# Design review: a minibinder against a DUF1876 domain-containing protein

Target, the DUF1876 domain-containing protein: MAMKALLEWHIDLGFQEIGHRDTRTAVSLRLPDNTELHAEGHARKHPDDPRQTQVGEELAAARALNELARQLLAKAADDIEHATHIPAHPTM

Starting binder, 93 residues: DLLTEAELYALALLRILIGVRKILRNKKKDPNHISFTLKFDSGFSFSDFMDDLYKEFKKNKKEIDPEIVKMIKKFFRKYGYDVDDEEEEEEES

The site combined a target strand, Trp9 to Phe15, with a neighboring helix. The binder's strand, residues 33 to 38, paired with the target's through backbone hydrogen bonds, while its first helix covered hydrophobic target residues including Ile11, Leu65 and Leu72. All structures and outcomes here were computed, and none was tested experimentally.

## 1. Binder positions 40 and 71

Mutating phenylalanine 40 to lysine and methionine 71 to alanine was predicted to loosen binding. Loop residue Phe40 had packed against the target's Leu7 and hydrogen-bonded to its backbone, while Met71, in the third helix, had no consistent contact. A charged lysine may suit that greasy spot poorly, but the variant could not be placed reliably, leaving the cause open.

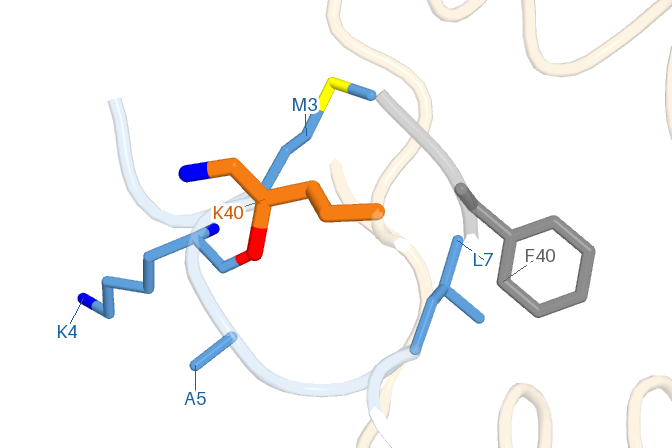
Phenylalanine 40 to lysine near target Ala5 and Leu7, with the old side chain gray, the new one orange and target residues blue. Each close-up shows one of several predicted models, with close polar atoms joined by dashes; a bond that most other predictions lack is treated as absent in the text.

## 2. Binder positions 24 and 42

The sequence with leucine 24 to histidine and serine 42 to tyrosine bound about as tightly in the model. In the first helix, Leu24 had rested on the target's Phe15 and Glu58; the more polar histidine only grazed its Gln54. As the binder shifted, loop residue Tyr42 reached the target's Leu6 and Ile68 met its Leu59, perhaps compensating.

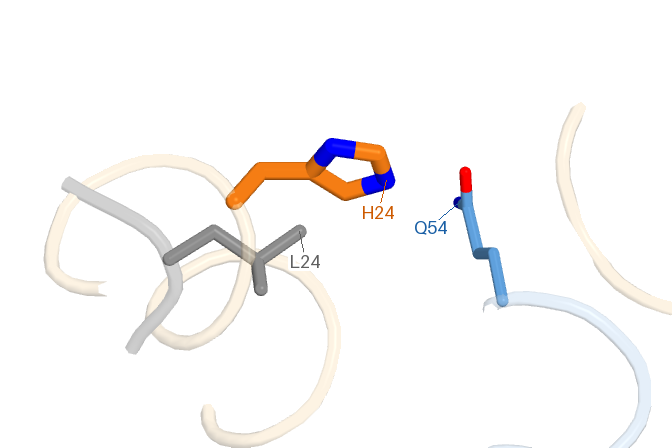
Leucine 24 to histidine near target Gln54, with the old binder overlaid on the new pose.

## 3. Binder positions 5 and 32

Together, glutamate 5 to isoleucine and asparagine 32 to lysine were roughly neutral for predicted binding. Isoleucine removed a negative charge from beside the target's Asp79 but found no lasting partner. Loop residue 32 kept its hydrogen bond to the target's Phe15, a backbone interaction that needs no particular side chain.

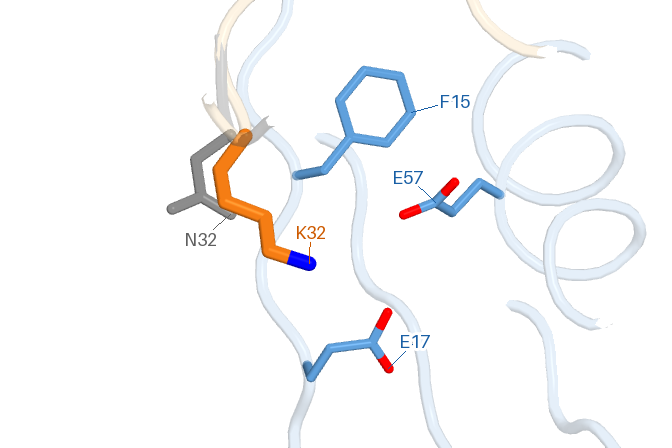
Asparagine 32 to lysine near target Phe15, Glu17 and Glu57.

## 4. Binder positions 31 and 38

With proline 31 to alanine and leucine 38 to phenylalanine, computed binding stayed about level. Pro31 had only brushed the target's Phe15, whereas strand residue Leu38 had paired with its Trp9 backbone and packed on Ile11. The variant's placement was uncertain, so this was weak evidence that a ring fits there.

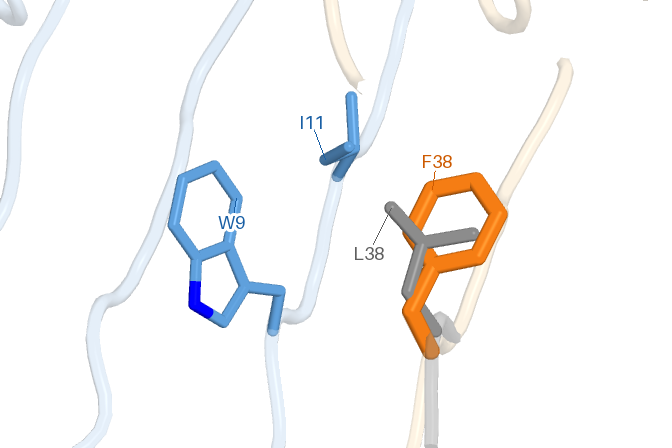
Leucine 38 to phenylalanine near target Trp9 and Ile11.

## 5. Binder positions 32 and 68

Asparagine 32 to lysine with isoleucine 68 to serine left the predicted interaction essentially unchanged. Lys32 again kept the backbone bond to the target's Phe15. In the third helix, Ile68 had lacked a steady partner, and the small, polar serine merely skimmed the target's Asn66.

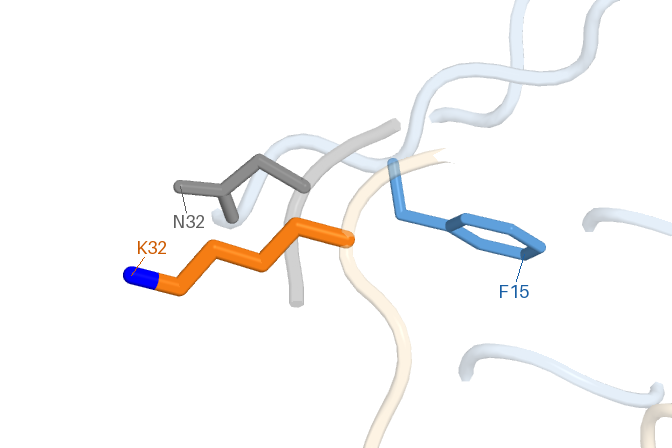
Asparagine 32 to lysine beside target Phe15.

## 6. Binder positions 8 and 16

The variant with leucine 8 to phenylalanine and isoleucine 16 to alanine was expected to bind about as well as the best design so far. In the first helix, Leu8 had covered the target's Leu7, and Ile16 its Ile11 and Leu65. Alanine would ordinarily sacrifice such packing, but no dependable pose emerged to explain the tie.

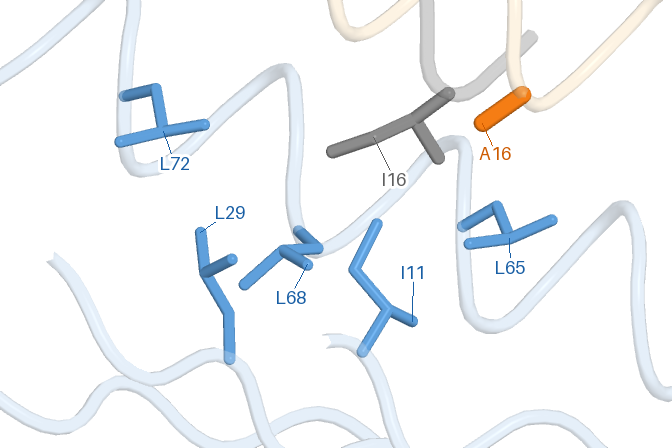
Isoleucine 16 to alanine among target Ile11, Leu29, Leu65, Leu68 and Leu72.

## 7. Binder positions 1 and 40

The sequence carrying aspartate 1 to serine and phenylalanine 40 to tryptophan bound with similar modelled tightness. Residue 1 had no steady contact in either form. Trp40 reproduced the packing and backbone bond to the target's Leu7, so the larger ring seemed to fit without adding much. The starting binder remained the best design so far.

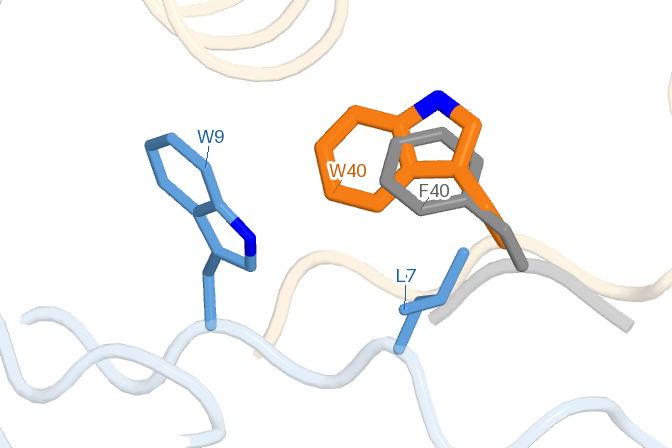
Phenylalanine 40 to tryptophan near target Leu7 and Trp9.

## 8. Binder positions 17 and 32

Leucine 17 to phenylalanine with asparagine 32 to lysine was a predicted improvement for binding. Phe17, in the first helix, still packed on the target's Leu65, and Lys32 kept its backbone bond. Val20 and Ile34 gained packing on the target's Leu13.

Lys32 had appeared in two neutral steps, so Phe17 was the likelier contributor, perhaps filling the hydrophobic surface more fully, though it was never tested alone. Both mutations were carried forward.

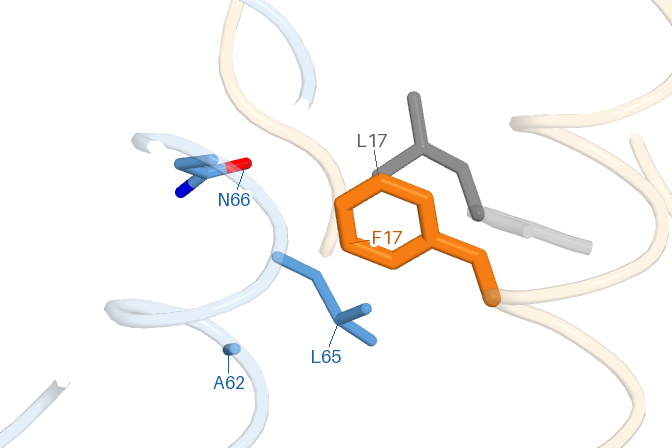
Leucine 17 to phenylalanine near target Ala62, Leu65 and Asn66.

## 9. Binder positions 27 and 36

After lysine 27 to arginine and phenylalanine 36 to isoleucine, predicted binding held roughly even with the best design so far. Loop residue Arg27 stayed against the target's Gln54 and added a salt bridge to its Glu57. Strand residue Ile36 kept the backbone bond to the target's Ile11 but lost the ring's packing there. Gain and loss may have cancelled.

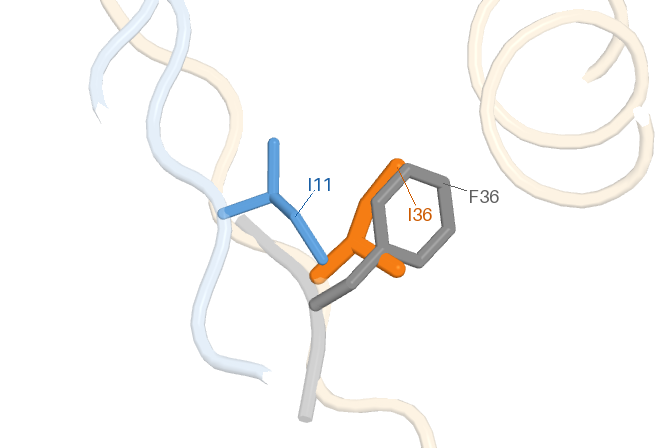
Phenylalanine 36 to isoleucine beside target Ile11.

## 10. Binder positions 40 and 93

Phenylalanine 40 to valine with serine 93 to asparagine weakened the computed interaction. Phe40 had packed on the target's Leu7, and the terminal Ser93 had no regular contact. Valine offers less hydrophobic surface, but without a trustworthy pose the contacts could not explain the decline.

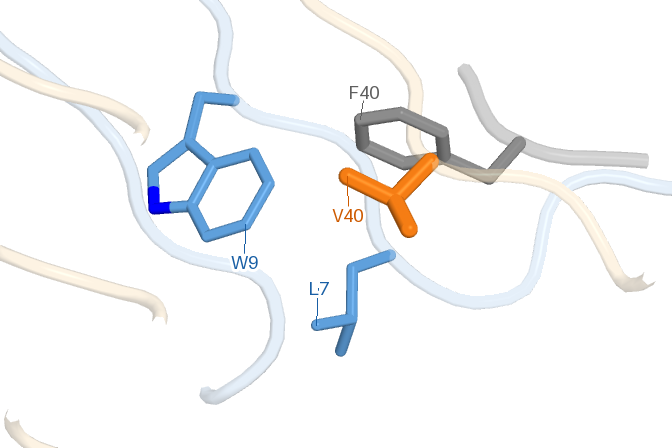
Phenylalanine 40 to valine near target Leu7 and Trp9.

## 11. Binder positions 16 and 25

The variant with isoleucine 16 to phenylalanine and arginine 25 to glutamate was expected to bind less tightly than the best design so far. Ile16 had packed on the target's Ile11, and Arg25, further along the first helix, had formed a salt bridge with its Glu58. Crowding by the ring and repulsion between glutamates were both plausible, but the new pose was too uncertain to tell.

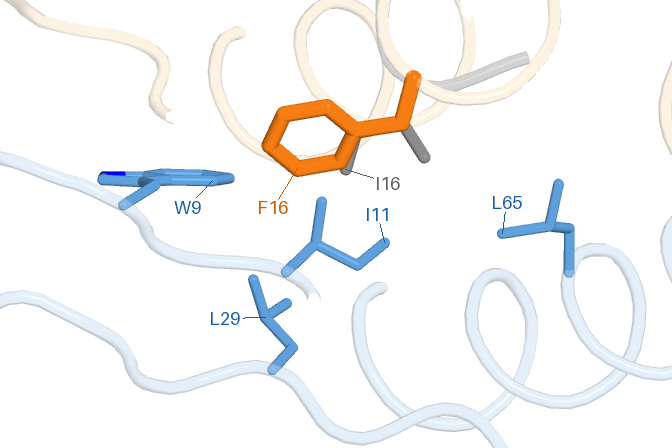
Isoleucine 16 to phenylalanine among target Trp9, Ile11, Leu29 and Leu65.

## 12. Binder positions 40 and 65

The sequence combining phenylalanine 40 to valine and aspartate 65 to tyrosine bound far more tightly in the prediction. Residue 40 moved from the target's Leu7 to its Trp9. In the third helix, residue 65 traded a salt bridge with the target's Arg70 for packing on its Ala62, where a ring can lie over the small side chain. The first helix also gained packing on the target's Leu29, Leu73 and Ile80.

Val40 had accompanied a decline in step 10, which pointed to Tyr65, alone or in cooperation with valine. Both mutations were kept.

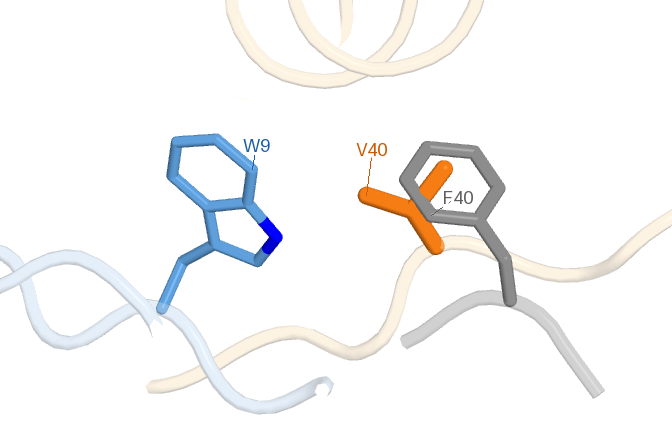
Phenylalanine 40 to valine beside target Trp9, with the old binder overlaid on the new pose.

## 13. Binder positions 35 and 65

Serine 35 to asparagine with tyrosine 65 to glutamate was a large setback for predicted binding. Strand residue Ser35 had hydrogen-bonded to the target's Asp12, which asparagine hardly reached. Glu65 lost the packing on the target's Ala62, and the binder's Tyr9 lost its hydrogen bond to Asp79. This fitted a preference for a ring over an acid at 65, though either mutation could have been responsible.

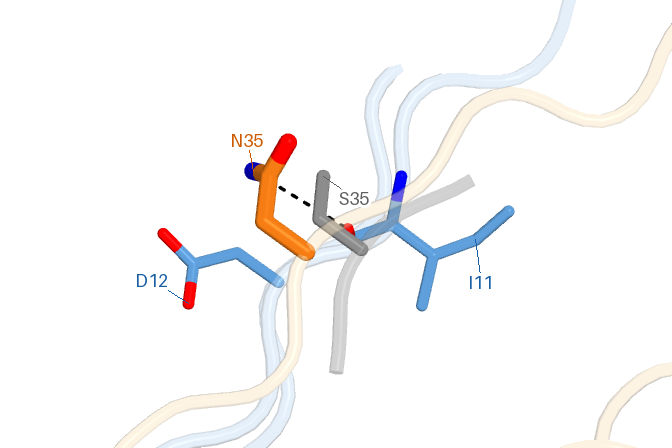
Serine 35 to asparagine near target Ile11 and Asp12.

## 14. Binder positions 8 and 17

With leucine 8 to isoleucine and phenylalanine 17 to tryptophan, modelled binding deteriorated sharply. Residue 8 stayed on the target's Trp9, and Trp17 touched its Ala62 as well as Leu65. However, the first helix lost its contacts with the target's Leu73, Asp79 and Ile80. The bulkier ring may have displaced the helix, gaining locally at the expense of the wider fit.

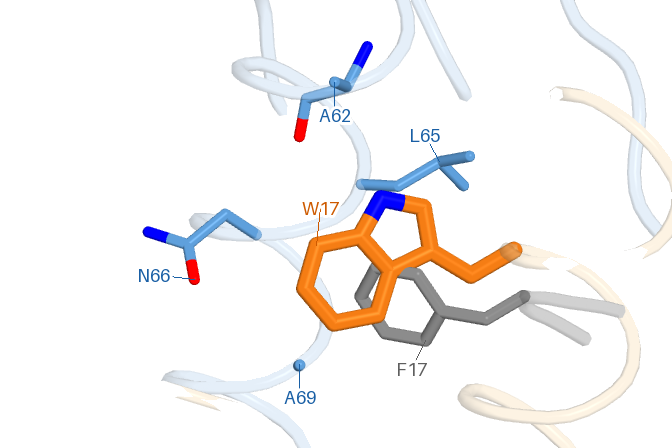
Phenylalanine 17 to tryptophan near target Ala62, Leu65, Asn66 and Ala69.

## 15. Binder positions 24 and 35

Leucine 24 to lysine with serine 35 to histidine greatly weakened the predicted interaction. Leu24 had packed on the target's Glu58, and Ser35 had hydrogen-bonded to its Asp12. No credible pose remained to show whether lysine paired with the acid. As in step 13, a larger residue at 35 accompanied a steep decline, suggesting that serine's small size mattered.

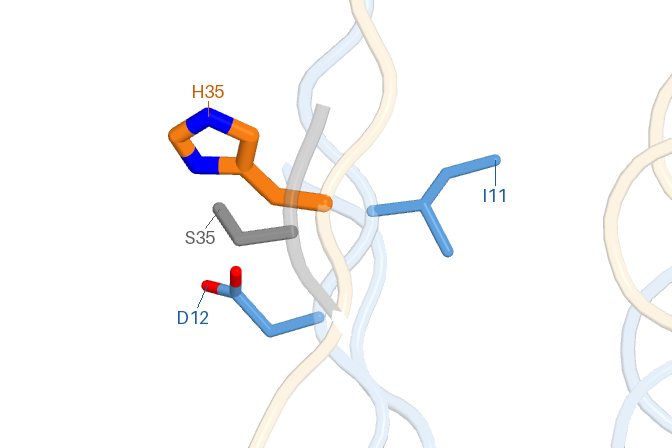
Serine 35 to histidine near target Ile11 and Asp12.

## 16. Binder positions 8 and 31

The variant with leucine 8 to isoleucine and proline 31 to alanine was expected to bind more tightly than the best design so far. Ile8 touched the target's Trp9 more lightly than leucine had, Ala31 still just brushed its Phe15, and Ser35 gained packing on its Asp12. These small changes did not explain the gain, although removing proline may have relaxed the loop before the strand.

Both mutations were carried forward. Ile8's presence here also made Trp17 the likelier problem in step 14.

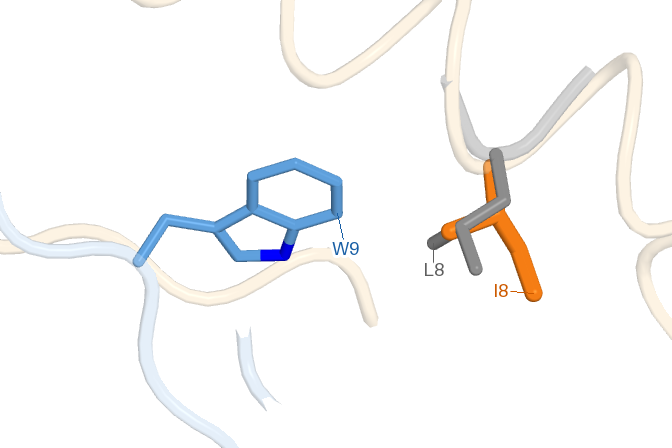
Leucine 8 to isoleucine beside target Trp9.

## 17. Binder positions 25 and 34

The sequence with arginine 25 to histidine and isoleucine 34 to methionine bound more loosely in the model. Residue 25 made only glancing contact before and after. Ile34 had paired with the target's Leu13 backbone and packed on its Leu13 and Phe15, but Met34 paired with Ile11 instead. Lys32 likewise moved from the target's Phe15 to Leu13, so the strand had slipped by two residues. Branched isoleucine favors strands and may have held the alignment better than flexible methionine.

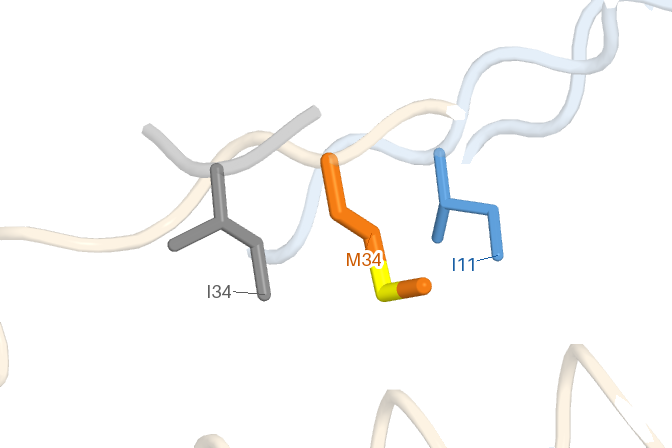
Isoleucine 34 to methionine beside target Ile11, with the old binder overlaid on the new pose.

## The resulting design

The best design came from step 16 and carried Ile8, Phe17, Ala31, Lys32, Val40 and Tyr65. It had a confidently modelled interface and was predicted to bind far better than the start.

Final sequence: DLLTEAEIYALALLRIFIGVRKILRNKKKDAKHISFTLKVDSGFSFSDFMDDLYKEFKKNKKEIYPEIVKMIKKFFRKYGYDVDDEEEEEEES

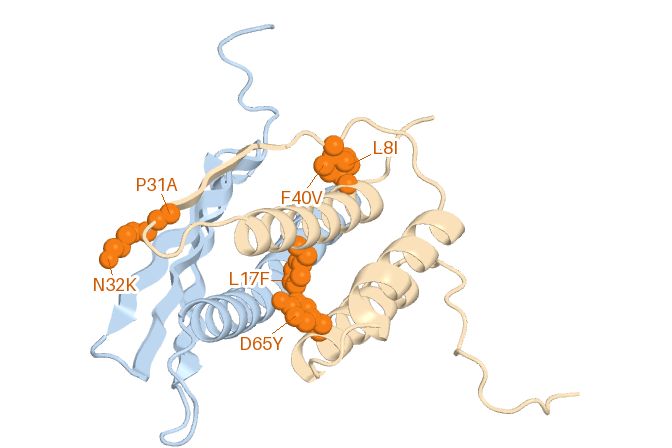
The whole final complex, with the target pale blue, the binder pale orange and side chains that differ from the start as orange spheres.

## What the target wants

The predictions favored a well-aligned strand, with binder residues 32, 34, 36 and 38 pairing with the backbone of the target's Phe15, Leu13, Ile11 and Trp9. They supported hydrophobic side chains at 34, 36 and 38, particularly isoleucine at 34, and a small serine at 35 facing the target's Asp12.

In the first helix, the favored design laid Leu13, Ile16, Phe17 and Val20 across the target's hydrophobic face, with phenylalanine apparently large enough at 17. Its Tyr9 combined broad packing with a hydrogen bond to the target's Asp79, and loop residue Lys27 paired with the target's Glu57. In the third helix, the predictions favored Tyr65 over the target's Ala62, while binder residues 64, 68, 71, 75 and 79 packed along the same target helix.

The predictions argued against tryptophan at binder position 17, larger residues at 35, an acid at 65 and anything that shifts the strand, and less clearly against phenylalanine at 16, glutamate at 25 and lysine at 24 or 40. Valine at 40 was favorable only alongside Tyr65. Because every step paired two mutations, each preference for a single residue remained an inference.